Mutating a nanobody against an OsmC family peroxiredoxin

The target was an OsmC family peroxiredoxin from Chloroflexota. Its site lay on helices that mixed hydrophobic side chains with positively charged lysines and arginines. Every structure and binding outcome here was predicted by computer, and none was measured.

Target sequence: MDKVQVVLDNNYRTTISARHHLFHSDSPNEGGGDTASTPEEVLLGALGSCMAMTAKMYANRKGWALERVEVTLSLQRFNGKEYANYSGDAPFVHEITENIQFFGDLDAEQLARLKEISHKCPVRRVLANPVFFVEPVLEG

Starting nanobody: QVQLQESGGGLVQAGGSLRLSCAASGSDGYFLLMGWYRQAPGKQREFVAISDDDETDYAGSVKGRFTISRDNAKNTVYLQMNSLEPEDTAVYYCNVFNIYGDYWGQGTQVTVSA

Backbone model:
């Protein structure tokens, strides 16, 4: 995977470069210009895009008539001690609510399978499993 | 970038068994779908088996005789082929894909003699 570069100069608006593509993120609050999606909105967009693409690729491989996918996502923070079914000790946990709809000439079994397959997308796996953060070793 | 290396093909008599393996290298990512396809001389490439990590699916002609499995830590997919028939003679291709790409191996020959 090629590197992603993020540059912030004079305000909270960032310019993000990924290969030959360029996009932005900004803040809606004081100090920001609300000129682009927030970092969390970009995160949810990446997740939703991955879920939809995964479902489409699976449908294409199976010869299923999937015409359109719509994904709606939200993110909410909860106190870890108050979140049902959480037995860890983190002070806060995050809940992502996922709504996905599939459109096309599809029967009920195909729709159920596409939903299951969308949950197997690689971005979702990164979010659902441990991530380690390292700093690069400088070369002389 | 992604390179697939099939192995395990060869010549076998009818009723025999072979185990194919295919290792994917050069990828940063997880492959959700891993599978096997085959192409007999003069025919179109046809589906054999696929694994989406939870479930497996098979072509009707191989169901009950072939078993697909995978080792995600090694990015490797296997095909256990039992009760081989002359009609199973083909070049077998492994296929792995995710949202970043659809990757195919160069193929391994399986020949089943009567």
């Amino acid at each position: 995977m090629d590197k992603v570069q993020v540059v912030l100069d004079n305000n909270y608006r960032t310019t993000i470069s990924a290969r030959h593509h360029l996009f932005h993120s900004d803040s809606p609050n004081e100090g920001g210009g609300d000129t682009a999606s927030t970092p969390e909105e970009v995160l949810l967009g990446a997740l939703g895009s991955c879920m939809a693409m995964t479902a489409k690729m699976y449908a294409n491989r199976k010869g299923w008539a999937l015409e359109r996918v719509e994904v709606t996502l939200s993110l909410q923070r909860f106190n870890g001690k108050e979140y049902a079914n959480y037995s860890g000790d983190a002070p806060f946990v995050h809940e992502i609510t996922e709504n996905i709809q599939f459109f096309g000439d599809l029967d009920a079994e195909q729709l159920a399978r596409l939903k299951e397959i969308s949950h197997k997308c690689p971005v979702r796996r990164v979010l659902a499993n441990p991530v380690f953060f390292v700093e690069p070793v400088l070369e002389g | 970038q992604v390179q697939l290396q099939e192995s395990g093909g060869g010549l076998v008599q009818a009723g025999g068994s072979l185990r194919l393996s295919c290792a994917a290298s050069g990828s940063d990512g997880y492959f959700l779908l891993m599978g096997w396809y085959r192409q007999a001389p003069g025919k179109q490439r046809e589906f054999v088996a696929i694994s989406d990590d939870d479930e497996t699916d098979y072509a009707g002609s191989v169901k009950g005789r072939f078993t697909i499995s995978r080792d995600n830590a090694k990015n490797t997919v296997y095909l256990q082929m039992n009760s081989l028939e002359p009609e199973d003679t083909a070049v077998y291709y492994c296929n792995v894909f995710n949202i970043y790409g659809d990757y195919w191996g160069q193929g391994t020959q399986v020949t089943v003699s009567a």

Numbering runs sequentially along each chain, not by an antibody scheme. All mutations were in the binder, mostly within its three binding loops, CDR1 to CDR3. Each variant was made from the incumbent, the best design so far, and compared with it.

Binding was evaluated for L32Y, in CDR1, which hurt it in the prediction. The leucine had rested against target K120, whereas the tyrosine variant could not be placed reliably on the target. The larger ring may not have fitted, and the starting design stayed.

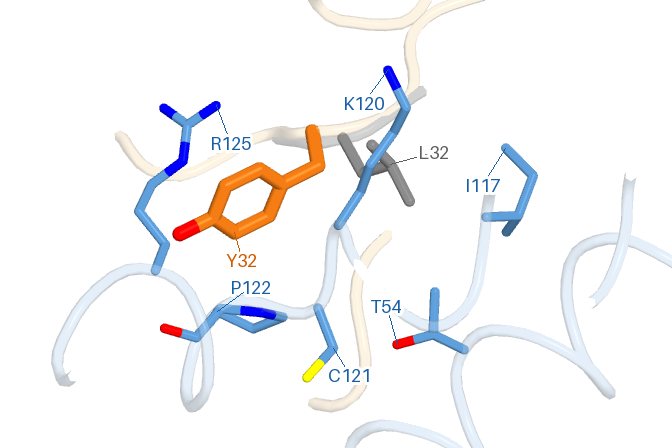
L32Y, with the old side chain gray, the new one orange, and target residues including I117, K120 and P122 blue. Throughout, dashed lines are the polar contacts of just the one model drawn; the text goes by what most predictions agree on, which may be fewer bonds.

The model suggested that D57W, in CDR2, left affinity higher than before. The aspartate's salt bridge to target K62 gave way to a tryptophan that only grazed that lysine. However, binder Y30 gained contact with target K120, and binder L32 with target Y58, so the benefit may have come from better seating overall. This variant became the incumbent.

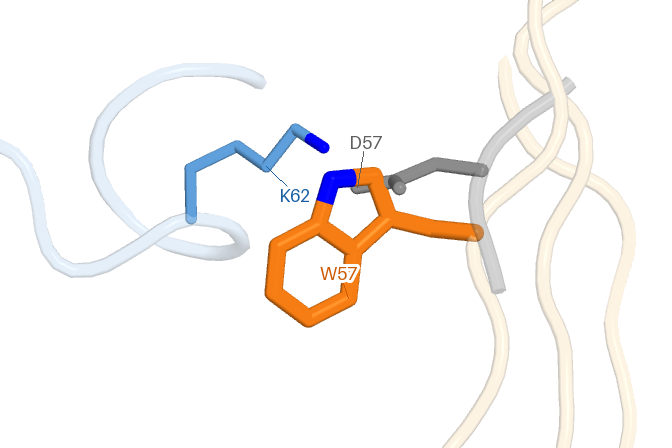
D57W beside target K62.

With G29F, in CDR1, binding was expected to be comparable. The glycine had no steady contact, and the phenylalanine reached target M1, outside the helical site, to no evident benefit. It was not kept.

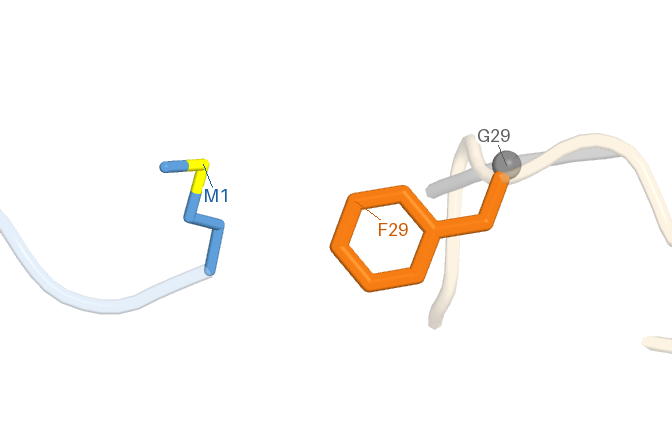
G29F beside target M1.

F97E, in CDR3, helped predicted binding greatly. The phenylalanine had lain against target M57 and R61. Glutamate kept the methionine contact and formed a salt bridge with the arginine, probably because its short carbon stretch could still pack while its tip paired with the charge. Binder L33 also gained target M57, while binder L32 lost target Y58. This became the incumbent.

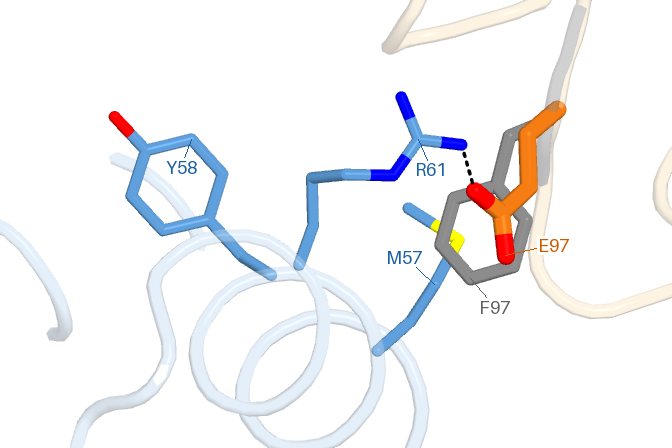
F97E with target M57, Y58 and R61.

Modelling Y30W, in CDR1, left affinity about where it was. Both rings leaned on target R125. Tryptophan added a hydrogen bond to the backbone of target K120, and binder D53 gained a salt bridge to that lysine, but the extra contacts brought no advantage and tyrosine stayed.

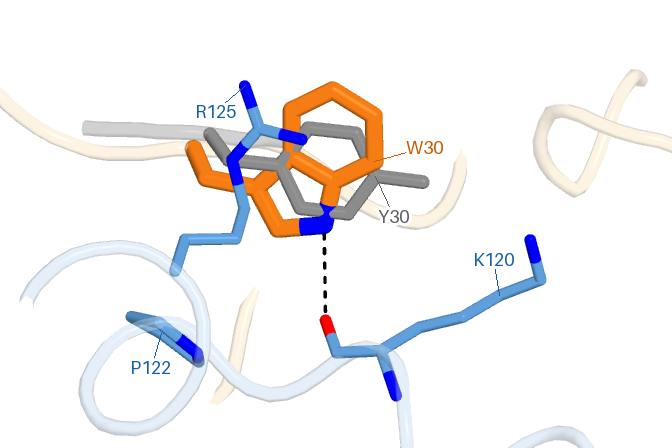
Y30W with target K120, P122 and R125.

If D102E was made in CDR3, binding was predicted to be similar. The aspartate by now scarcely reached target R61, while the longer glutamate formed a salt bridge with it. Binder Y37, in the framework, lost its hydrogen bond to that arginine, perhaps cancelling the gain. The incumbent held.

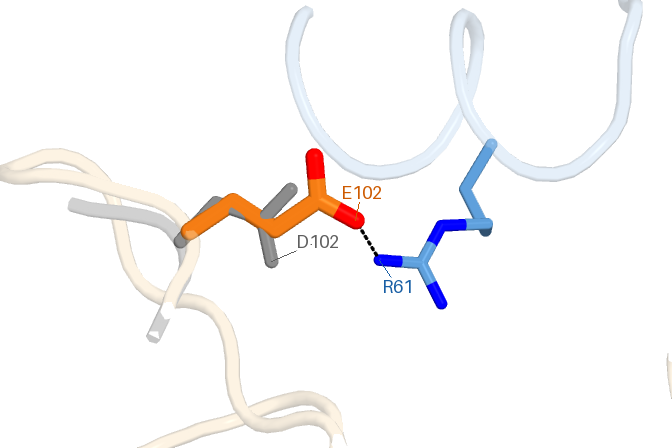
D102E beside target R61.

Y100F, in CDR3, hurt computed binding severely. The tyrosine had sat against target P122, and without its hydroxyl no trustworthy binding arrangement emerged. That ring contact did not explain why the hydroxyl should matter. Tyrosine was retained.

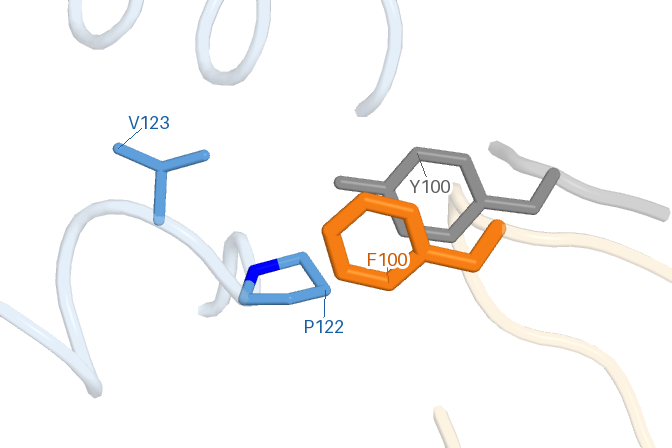
Y100F with target P122 and V123.

The model indicated that D28S, in CDR1, left affinity essentially unchanged. Neither side chain touched the target consistently, so there was probably little at stake. It was not adopted.

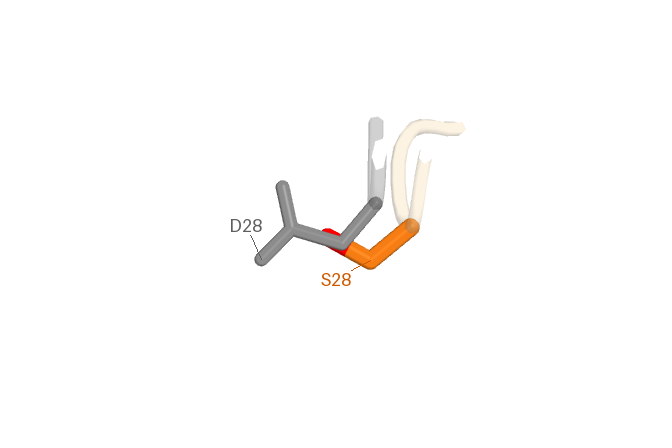
D28S, with no target residue close enough to draw.

With E55D, in CDR2, binding was likely to be comparable, according to the model. The shorter acid kept the salt bridge to target R113 but gave up packing against it, which apparently mattered little. The incumbent stood.

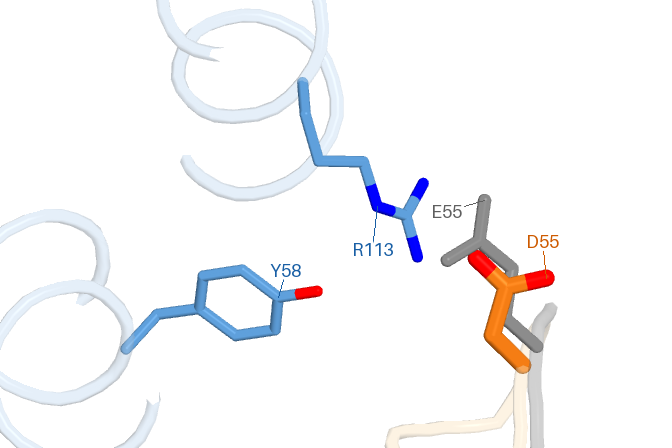
E55D with target Y58 and R113.

Binding was evaluated for L32N, D52E and I99L, one in each loop, which together hurt it badly in the prediction. Binder L32 had been touching target M57, I117 and K120, but asparagine held none of them. Binder E52 kept the salt bridge to target R113 and added one to K120, yet lost the aspartate's hydrogen bond and packing with target Y58. Binder L99 retained target M53 and P122 but lost T54. Neighboring contacts loosened too. Lost packing plausibly outweighed the new charge pair, though no single mutation could be blamed, and all were discarded.

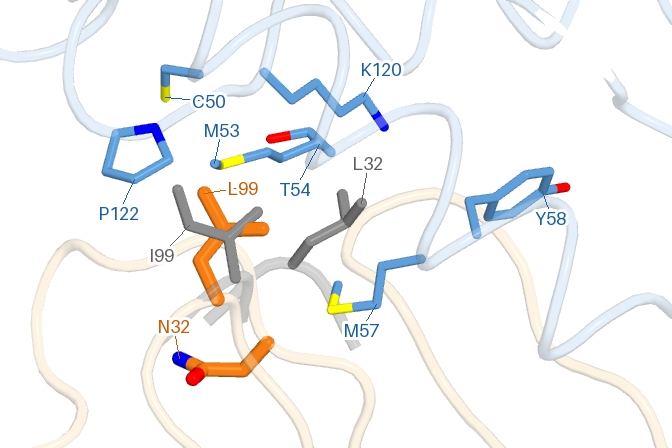
I99L and L32N with target residues including M53, T54, M57, K120 and P122.

The model suggested that I50T, in CDR2, left affinity where it was. The smaller, polar threonine lost the isoleucine's contact with target R61, which therefore seemed dispensable. Isoleucine stayed.

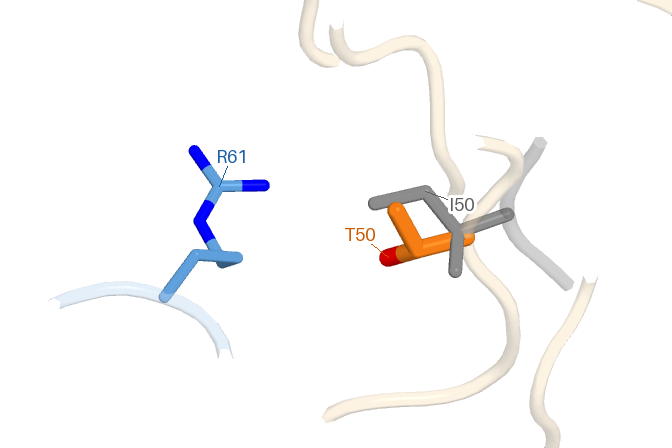
I50T beside target R61.

If Y30N was made, binding was expected to be much the same. Asparagine still lay against target R125 and added a hydrogen bond to it. Taken with the tryptophan result, this implied that the position tolerated quite different sizes. The incumbent was unchanged.

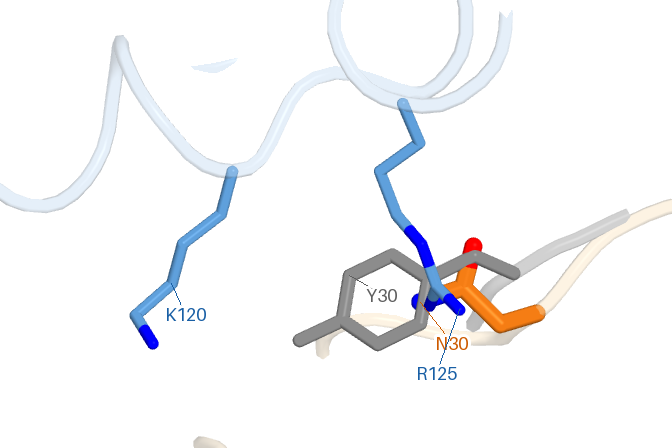
Y30N with target K120 and R125.

L32F and L33Y in CDR1, with N95R in CDR3, hurt predicted binding heavily. The leucines had covered target M57, Y58, R61, I117 and K120, and the asparagine had hydrogen-bonded to R61. The variant found no dependable position on the target. Crowding by the rings or repulsion between arginines could have been responsible, and the set was dropped.

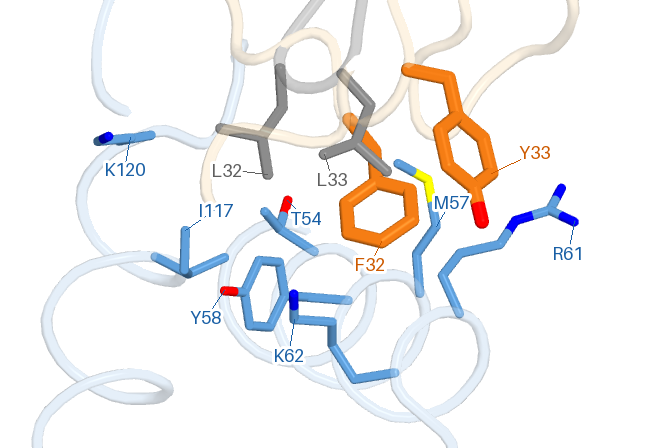
L32F and L33Y with target residues including M57, Y58, R61, I117 and K120.

Modelling L32R, I50V and E97H together left affinity far lower than before. They altered the binder's contacts with target M57, I117, K120 and R61, and the model could not settle on a complex. Adding a positive charge and removing an acid probably suited this basic surface poorly, although the effects could not be separated. None was kept.

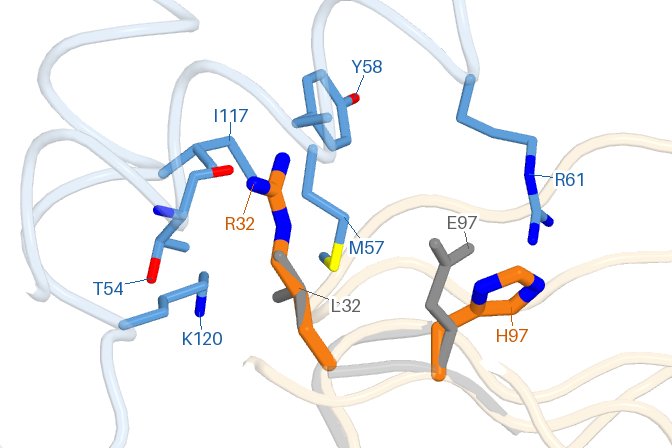
L32R and E97H, laid onto the earlier design's pose, with target residues including M57, R61, I117 and K120.

With L33D, binding was predicted to be poorer. The leucine had touched target M57, Y58 and R61, whereas aspartate kept only R61, now with a salt bridge. The binder shifted: its D52 and D53 gained salt bridges to target K62 and R113, respectively, and its L32 traded target I117 and K120 for Y58. Binder Y30 lost target R125. New charge pairs apparently could not replace the hydrophobic fit, and leucine stayed.

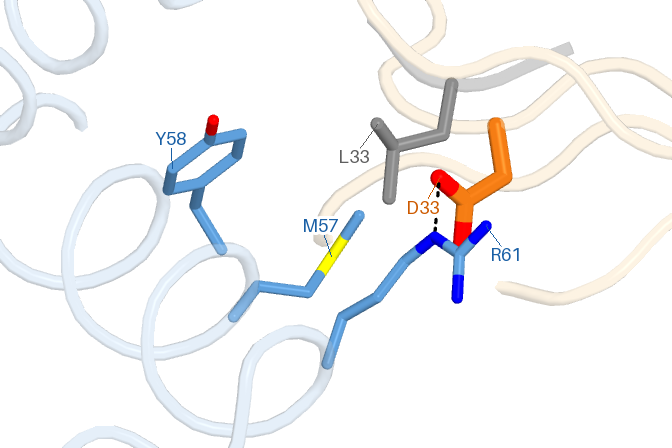
L33D with target M57, Y58 and R61.

E55T neither helped nor hurt computed binding. Threonine gave up the salt bridge and hardly reached target R113, perhaps at little cost because binder D52 and D54 already paired with that arginine. The incumbent remained.

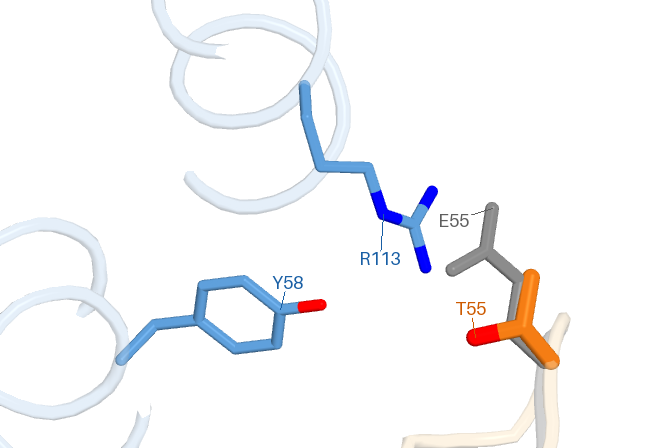
E55T with target Y58 and R113.

The model suggested that E55D, N95L and D102E together left affinity higher than before. Binder D55 made only glancing contact with target R113 in place of the salt bridge. At target R61, binder L95 replaced a hydrogen bond with packing, and binder E102 formed a salt bridge. E55D and D102E had each been neutral alone, but N95L was never tried singly, so the gain could have come from it or from the combination. All three entered the incumbent.

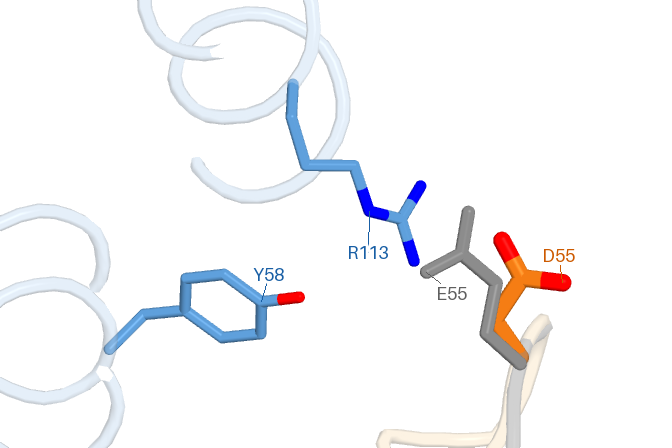
E55D with target Y58 and R113.

If G29F was made on this incumbent, binding was expected to be far poorer. As before, phenylalanine reached target M1 where glycine had no steady partner. The contacts did not explain the difference from the earlier neutral result, a warning that outcomes may depend on the surrounding sequence. Glycine stayed.

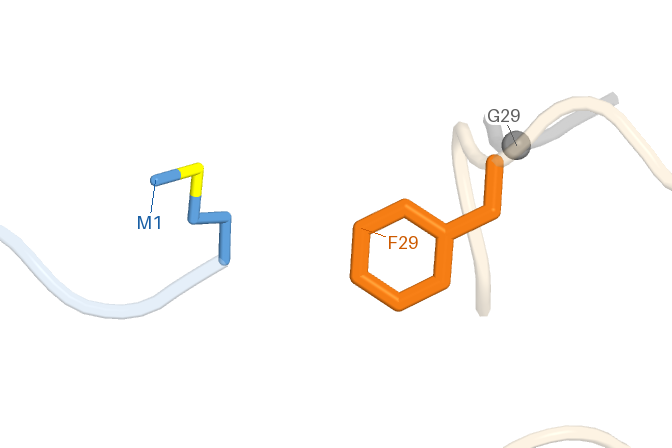
G29F beside target M1.

The best design overall carried E55D, D57W, N95L, F97E and D102E. It was predicted to bind far better than the start, with moderate confidence in the modelled interface.

Final nanobody: QVQLQESGGGLVQAGGSLRLSCAASGSDGYFLLMGWYRQAPGKQREFVAISDDDDTWYAGSVKGRFTISRDNAKNTVYLQMNSLEPEDTAVYYCLVENIYGEYWGQGTQVTVSA

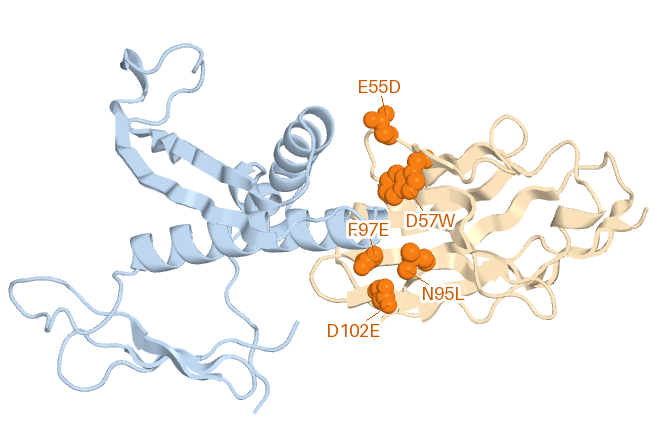
The final complex, with the target pale blue, the binder pale orange and the side chains that differ from the start as orange spheres.

The predictions favored a hydrophobic core with acids placed to meet the target's positive charges. In the best design, binder L32 and L33 covered target M57, Y58, I117 and K120, while binder I99 and Y100 lay over the patch formed by target C50, M53, T54 and P122. Target R61 was surrounded by acids at binder 97 and 102, leucine at 95 and a hydrogen bond from Y37, with glutamate at 97 the clearest single gain. Binder D52 and D54 paired with target R113, and D54 also with K120. Tryptophan was preferred to aspartate at binder 57, where it ended up against target Y58 and K62. Binder positions 28, 30, 50 and 55 tolerated the single changes tried.

The predictions argued against replacing binder L32, putting an acid at 33, removing the hydroxyl of Y100 or adding bulk at 29 in the best design. New positive charges also looked unpromising, though they were tried only in combinations. Extra salt bridges were no guarantee of a predicted gain, especially when they came at the expense of hydrophobic packing.